The target is a DUF3168 domain-containing protein from Pullulanibacillus, possibly just one domain of it.

Target sequence: MSAIVDAFNLVSSEDNPLGFNPDYVFNYFIPDKMPDGTPKEQVSVLVLLTDIQNIPGDYSSNVSHSVEGKVQIQIWYEFTDTSDYETLLRKYMEANGFYMYNSYTDKDPDIEKLYLTAKFNKNTFD

Starting antibody Fv: VH: EVQLVESGGGLVQPGGSLRLSCAASGYTSSYSAFNWVRQAPGKGLEWVGWINTRSGKTTYAADFKRRFTFSLDTSKSTAYLQMNSLRAEDTAVYYCAKNENKTASPRHAMAVWGQGTLVTVSS VL: DIQMTQSPSSLSASVGDRVTITCSASQDIYELLNWYQQKPGKAPKVLIYFADILESGVPSRFSGSGSGTDFTLTISSLQPEDFATYYCQQFYGFPFTFGQGTKVEIK

This is the structural model for those sequences.
């Protein structure tokens, strides 16, 4: 099963400890309206997952690497939201075999929100 | 602020039944769960199970699965614990608790607790 | 089920003491552990989430650490209001389970 499908299932689970609304968690694209009709701009916490591909040019003798499943998770949230999404997401995903290797938080250029971008490897052990 | 109030505890004979209520106030809806946790006199905490407020899906600790049933009335923001075939060892204070679904407090913890309601199972 | 074992079962301490309580899981639970405080006749109160994140309003003398199977709650300078029973709780897997509790008493 692909890394993005596994990550999506984790963060959209009804039991996820981060409290994301599954109707506001998306793969690849965020639609203009949510399933309940809410415009995306009015959603207080919105989650997007995307694939990250390695550039195929690494043909070194250690090519046995890893098609590590690489997944990016982005979370948009209100300026007034003091949750430490980086830490919470890292701890949850690491407990499920996804290891964060990069993250940053910034202000969205087009809307009045912060967003976290977090990048994960999924290790495929024997 | 979310507050929880349990009710429905009391004295019941072995083999009897009792329904506990957990009324939430200040609750603004979201994807959360009502947990039921019990504590026998002088003993530690024991998780009984939970019910998801969005889907109504239930998860029980194995010892309770056949005798206890969780339900919701979302119009009243109230969760219920129906207890059947009660035994002396079910004597405990029963708490309801919510996983906080507010952005300031992670949902994974039981951040909001009621005061508890005592159930005594005795002949 | 994931068993959580606290140590010690009880301890006596004086105001100002550094207090350390440990919690061991029967399997790897990563950092998916909470700590609670309970005073007699009261409901539990969450202190720490995800092993080491302090709940809002909890005094900074409380701290948590650990990952995997071994976890620690530390009170750096015990205050009179800290005499209570402390529980760890894992949320890695169902059923959620608590440790047996550690009672902190006045010496």

The site spans a loop from S13 to D23, nearby D81 and S83, and a helical face from Y85 to N96. Antibody residues carry H: (heavy) or L: (light) and are numbered sequentially along each chain; unprefixed residues are the target's. Every structure and outcome here is computed, not measured. Each trial mutates the best design so far, called the template.

## Trial 1

Q: L:F50, in CDR-L2, lies against P17, L18, L88 and K91. Is binding predicted to be lost with L:F50L?

A: Yes, it declines sharply, and no reliable pose emerges. Leucine is probably too small to bridge the target's loop and helix as the ring does.

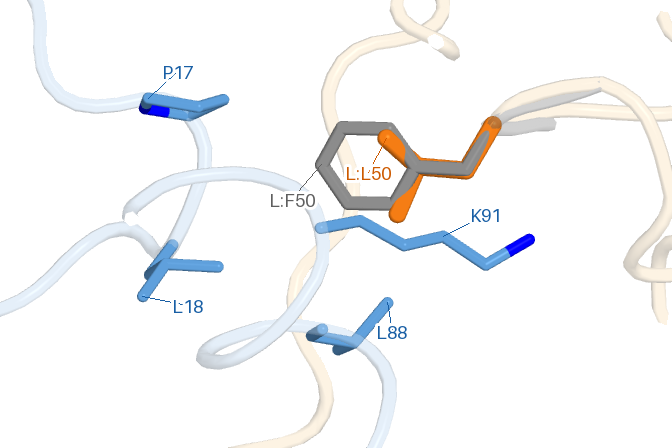
L:F50L overlaid near P17, L18, L88 and K91, with old side chains gray, new ones orange and target residues blue. The close-ups each come from a single predicted structure, whose polar contacts are dashed; the description keeps to bonds found in a majority of the models.

## Trial 2

Q: H:Y31 touches N21 and P22, L:E31 and L:D52 form salt bridges with K91, and L:Y92 grazes A95. With H:Y31Q, L:E31D, L:D52A and L:Y92W, is the variant expected to hold on as well?

A: No, far less well, and its placement is uncertain. Weaker charge pairing with K91 may contribute, though no mutation is isolated.

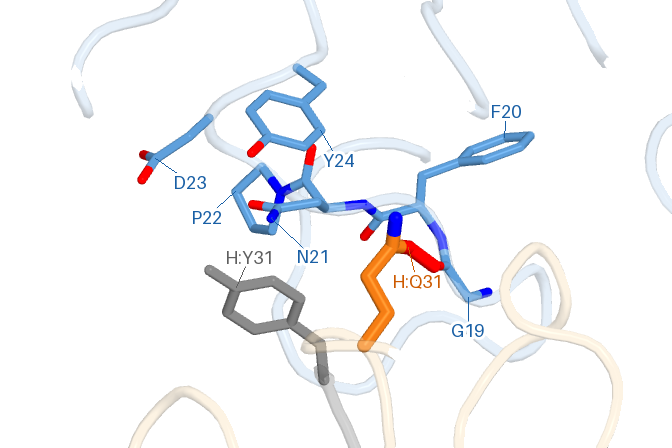
H:Y31Q beside the target loop from G19 to Y24.

## Trial 3

Q: L:F91, in CDR-L3, rests against P17. True or false: L:F91D would outperform the template in predicted binding.

A: False, it falls far short, with no dependable pose. Aspartate likely puts an unpartnered charge where proline favors a nonpolar face.

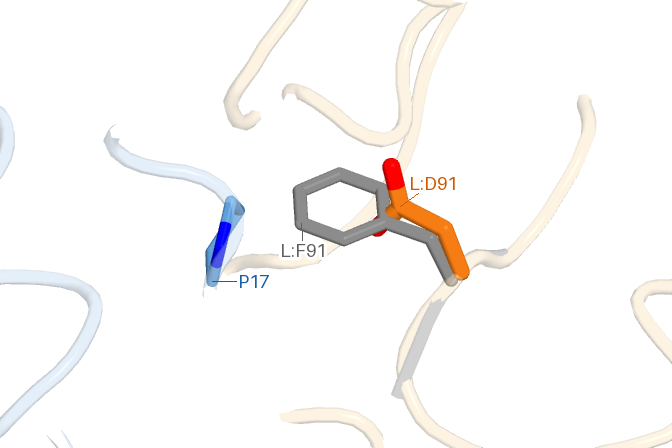
L:F91D overlaid near P17.

## Trial 4

Q: L:Y30, in CDR-L1, leans on A95. After L:Y30I, how well is the antibody predicted to bind?

A: Probably much less well; the model cannot place it with confidence. Isoleucine is hydrophobic enough for alanine, so its branching near the backbone may be what suits this loop poorly.

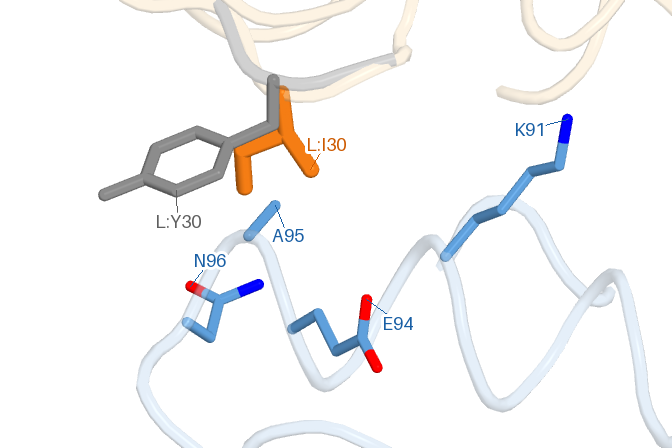
L:Y30I overlaid near K91, E94, A95 and N96.

## Trial 5

Q: H:H108 contacts P17, L:L32 meets A95, L:I53 skims T87, L88 and K91, and L:F94 covers D15. Is predicted binding lost with H:H108R, L:L32V, L:I53S and L:F94I?

A: Yes, it drops steeply and leaves no clear pose. A charge beside P17 or thinner packing along the helix could be responsible.

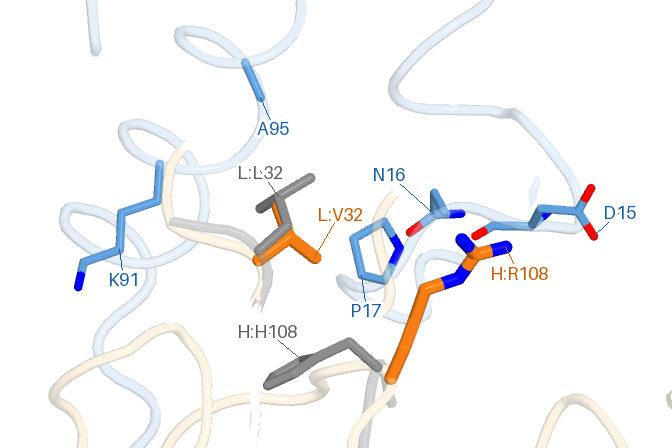
H:H108R and L:L32V overlaid near D15, P17, K91 and A95.

## Trial 6

Q: H:T103, in CDR-H3, hydrogen-bonds to D81 and, through its backbone, to S83. Does the modelled H:T103I variant hold on as well?

A: No, less well. Isoleucine loses those bonds and only brushes P17, L18 and S83. H:S105 gains contacts with N16 and P17, but H:R107 loses its backbone bond to P17, suggesting an unfavorable shift of the loop.

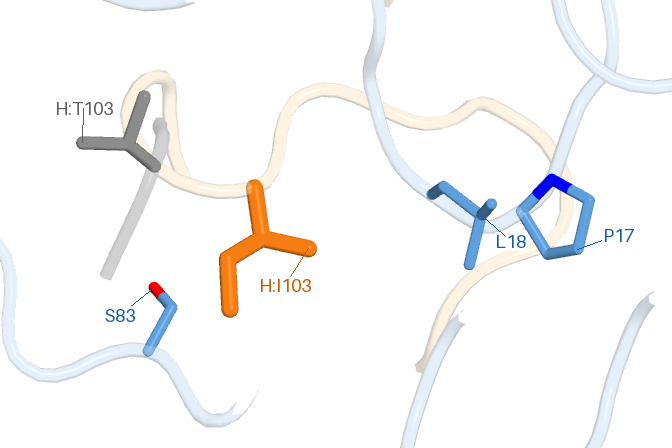
H:T103I near P17, L18 and S83, with the old binder overlaid on the new pose.

## Trial 7

Q: H:Y31 touches N21 and P22, H:R54 forms salt bridges with E14 and D23, L:Y30 meets A95, and L:F50 spans loop and helix. True or false: H:Y31R, H:R54H, L:Y30W and L:F50H together would improve predicted binding.

A: False, the variant does far worse and finds no convincing pose. Mostly uncharged histidine is probably a poor partner for the acids, though any of these mutations could matter.

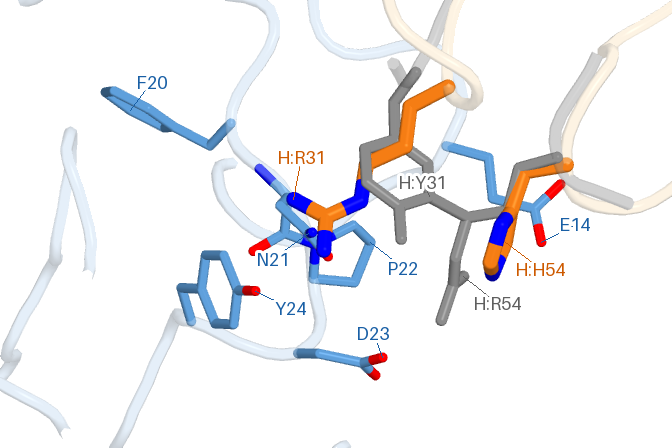
H:Y31R and H:R54H overlaid near E14, N21, P22 and D23.

## Trial 8

Q: H:T103 bonds to D81 and S83, L:Y30 touches A95, and L:F50 contacts P17, L18, L88 and K91. After H:T103F, L:Y30L and L:F50D, how well is binding expected to hold?

A: Probably very poorly, with the pose unresolved. Aspartate could pair with K91 but would leave the neighboring nonpolar patch uncovered, one plausible cause among several.

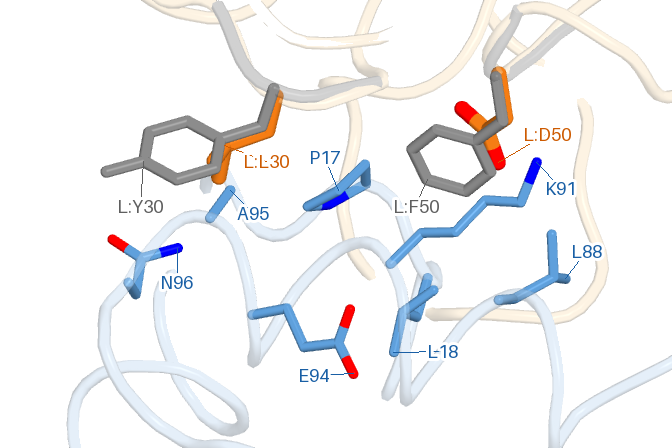
L:F50D and L:Y30L overlaid near P17, L88, K91 and A95.

## Trial 9

Q: H:N52 hydrogen-bonds to the backbone of E14, H:K57 grazes E14, L:Y30 meets A95, and L:F50 sits between P17 and K91. Is computed binding lost with H:N52D, H:K57N, L:Y30Q and L:F50W?

A: Yes, it declines greatly, and no trustworthy pose results. CDR-H2 becomes more negative beside acidic E14, and tryptophan may crowd the helix; their effects cannot be separated.

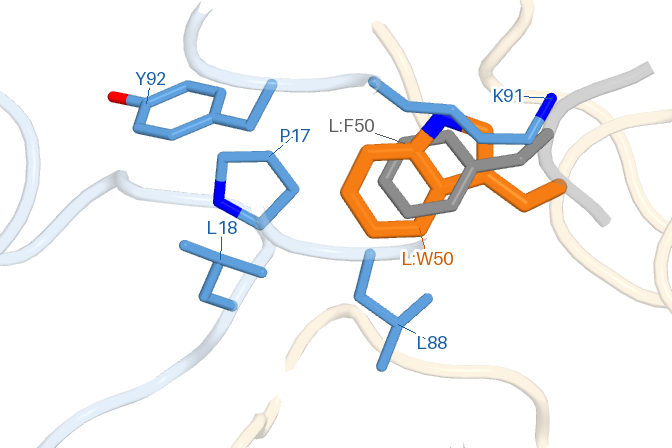
L:F50W beside P17, L18, L88, K91 and Y92.

## Trial 10

Q: H:T103 bonds to D81 and S83, H:R107 bonds to the backbone at P17 and G19, and H:E100 and L:G93 make no lasting contact. With H:E100R, H:T103P, H:R107P and L:G93K, is the variant predicted to hold on as well?

A: Yes, and even better, so it becomes the template. H:P103 reaches S44 and V45, H:P107 rests against P17, H:A104 gains F20 and V45, and H:Y31 bonds to the backbone of E14. H:R100 and L:K93 make no steady contact. The prolines may stiffen CDR-H3 in a useful shape, but the credit belongs to the set.

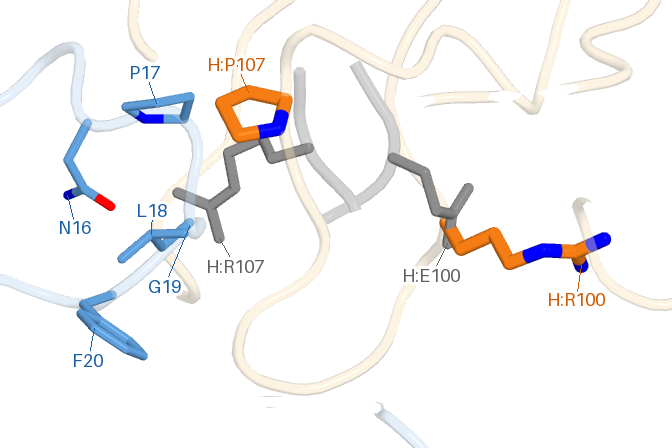
H:R107P and H:E100R with the target loop from N16 to F20.

## Trial 11

Q: H:Y31 now bonds to the backbone of E14 and D15, H:R54 pairs with E14 and D23, H:P106 skims P17 to G19, and L:Y92 grazes A95. True or false: H:Y31L, H:R54M, H:P106T and L:Y92M would beat the template in predicted binding.

A: False, they fall far behind, without a reliable placement. Leucine and methionine cannot supply the hydroxyl and charge that this acidic loop seems to favor.

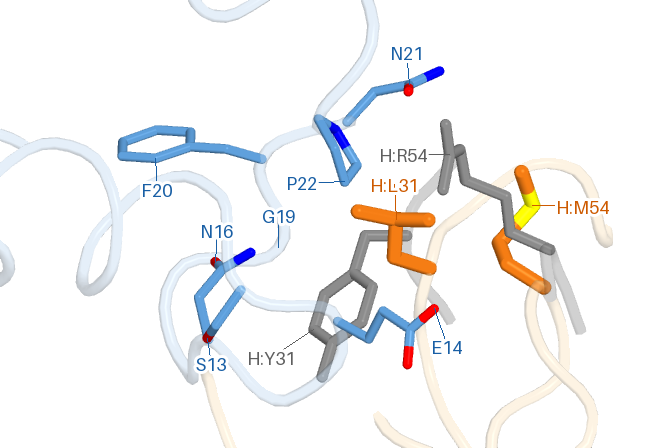
H:Y31L and H:R54M beside E14, G19, F20, N21 and P22.

## Trial 12

Q: H:Y31 and H:N52 bond to the backbone of E14, H:A104 touches F20, V45 and Y85, and H:H108 meets P17. After H:Y31T, H:N52Y, H:A104Y and H:H108M, how well does the modelled antibody bind?

A: Probably less well. H:Y52 keeps the E14 bond, H:M108 stays against P17, and H:Y104 bonds to L18, G19 and S83. However, H:T31 retains only N21, and L:F50 loses P17. Those losses may outweigh the new bonds.

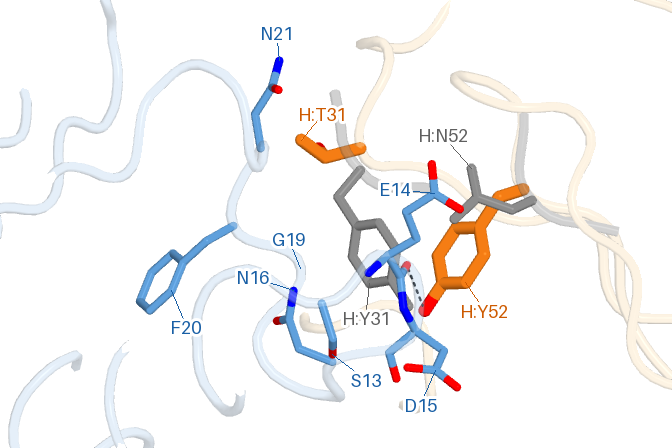
H:Y31T and H:N52Y beside E14, D15, G19 and N21.

## Trial 13

Q: H:Y31 lies along E14 and G19 to N21, H:R54 pairs with E14 and D23, and H:A104 touches F20, V45 and Y85. Is predicted binding lost with H:Y31W, H:R54E and H:A104Q?

A: Yes, it falls sharply, and the pose is uncertain. Glutamate facing acidic residues should turn attraction into repulsion, although it is not tested alone.

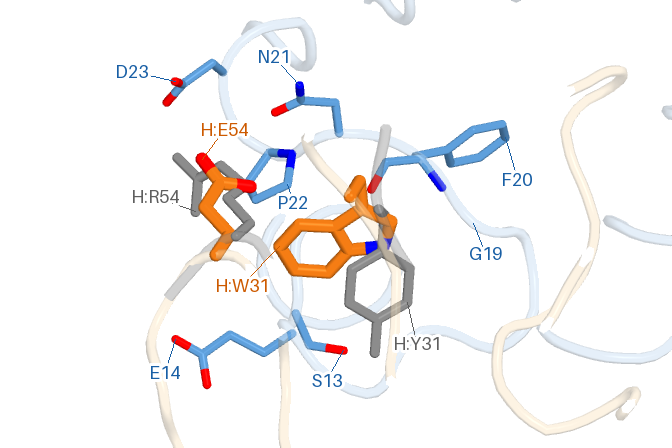
H:Y31W and H:R54E beside E14, N21, P22 and D23.

## Trial 14

Q: L:Y30 still leans on A95. Is the L:Y30G variant expected to hold on as well?

A: Yes, and even better; it is the new template. Glycine scarcely reaches A95, but L:L32 gains the target's Y92, L:I53 settles against K91, and H:P103 makes a backbone bond to S83. CDR-H3 lets go of S44, F20 and V45. Glycine may let the light chain seat more snugly, with a backbone freedom that isoleucine lacks.

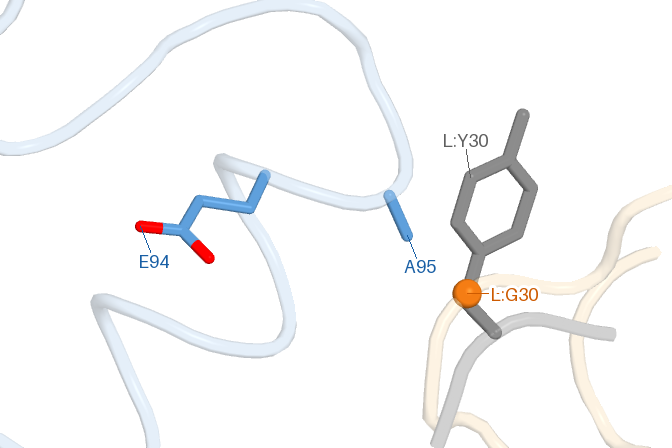
L:Y30G beside E94 and A95.

## Trial 15

Q: H:S55 grazes E14, H:P106 brushes P17, and L:F94 covers D15. True or false: H:S55V, H:P106G and L:F94L would outperform the template in predicted binding.

A: True, and all are carried forward. H:G106 makes a backbone hydrogen bond with P17, while H:V55 and L:L94 keep their predecessors' contacts. H:P107 moves from P17 to D15, H:N52 loses its bond to the backbone of E14, and L:E31 no longer sits close to like-charged E94. Glycine offers the amide hydrogen that proline lacks, a plausible but unisolated reason for the gain.

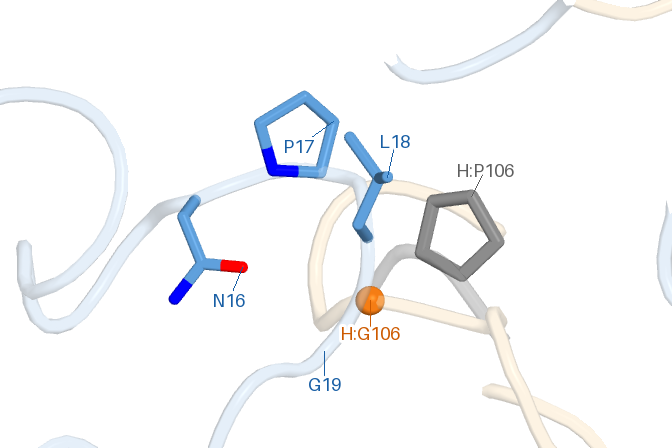
H:P106G beside N16, P17, L18 and G19.

## Trial 16

Q: H:Y31 contacts E14 and G19, H:R54 pairs with E14 and D23, H:G106 bonds to P17, and L:E31 pairs with K91. After H:Y31R, H:R54S, H:G106I and L:E31D, how well is the antibody predicted to bind?

A: Probably far less well, and in a different pose. H:R31 pairs with E78, H:S54 bonds to S44 and D81, and H:I106 grazes D84, while L:D31 keeps the K91 salt bridge. The heavy chain appears to have lost its anchors on the loop.

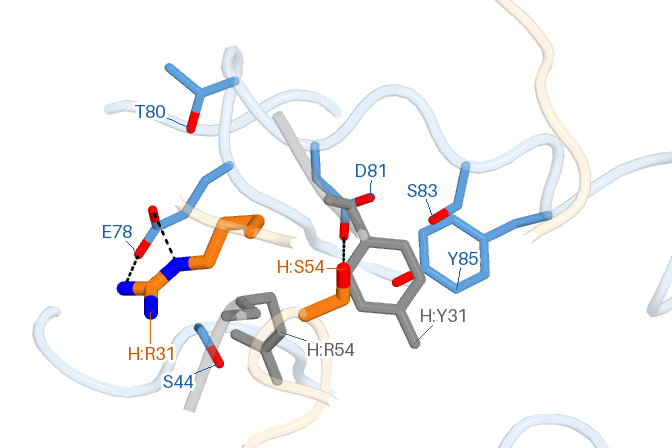
H:Y31R and H:R54S near S44, E78 and D81, with the old binder overlaid on the new pose.

## The resulting design

The best design comes from trial 15 and carries H:S55V, H:E100R, H:T103P, H:P106G, H:R107P, L:Y30G, L:G93K and L:F94L. It is predicted to bind far better than the start, with a confidently modelled interface.

Final sequence: VH: EVQLVESGGGLVQPGGSLRLSCAASGYTSSYSAFNWVRQAPGKGLEWVGWINTRVGKTTYAADFKRRFTFSLDTSKSTAYLQMNSLRAEDTAVYYCAKNRNKPASGPHAMAVWGQGTLVTVSS VL: DIQMTQSPSSLSASVGDRVTITCSASQDIGELLNWYQQKPGKAPKVLIYFADILESGVPSRFSGSGSGTDFTLTISSLQPEDFATYYCQQFYKLPFTFGQGTKVEIK

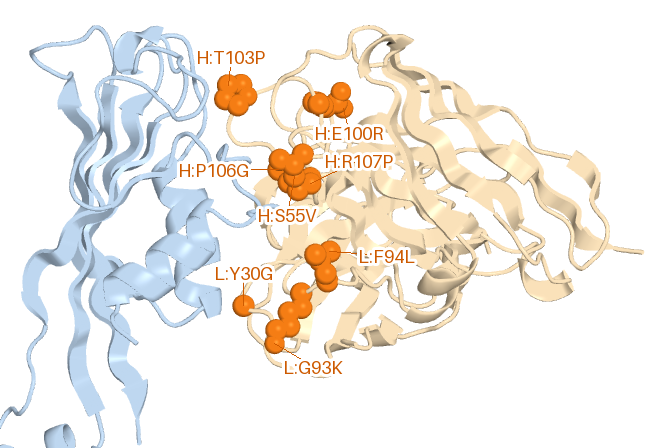
The final complex, with the target pale blue, the binder pale orange and mutated side chains as orange spheres.

The predictions favor rings around P17: L:F50, which also reaches the helix, L:F91 and H:H108, with a backbone bond from H:G106. They favor acidic L:E31 and L:D52 beside K91, nonpolar L:L32 and L:I53 along the helix, and glycine at L:30. The acidic loop appears to want positive H:R54 between E14 and D23 and tyrosine at H:31, though neither is tested alone.

The clearest things to avoid are leucine at L:50, aspartate at L:91, and isoleucine at L:30 or H:103, each of which lowers predicted binding by itself. Added negative charge near E14 also looks unfavorable, on the weaker evidence of combined mutations.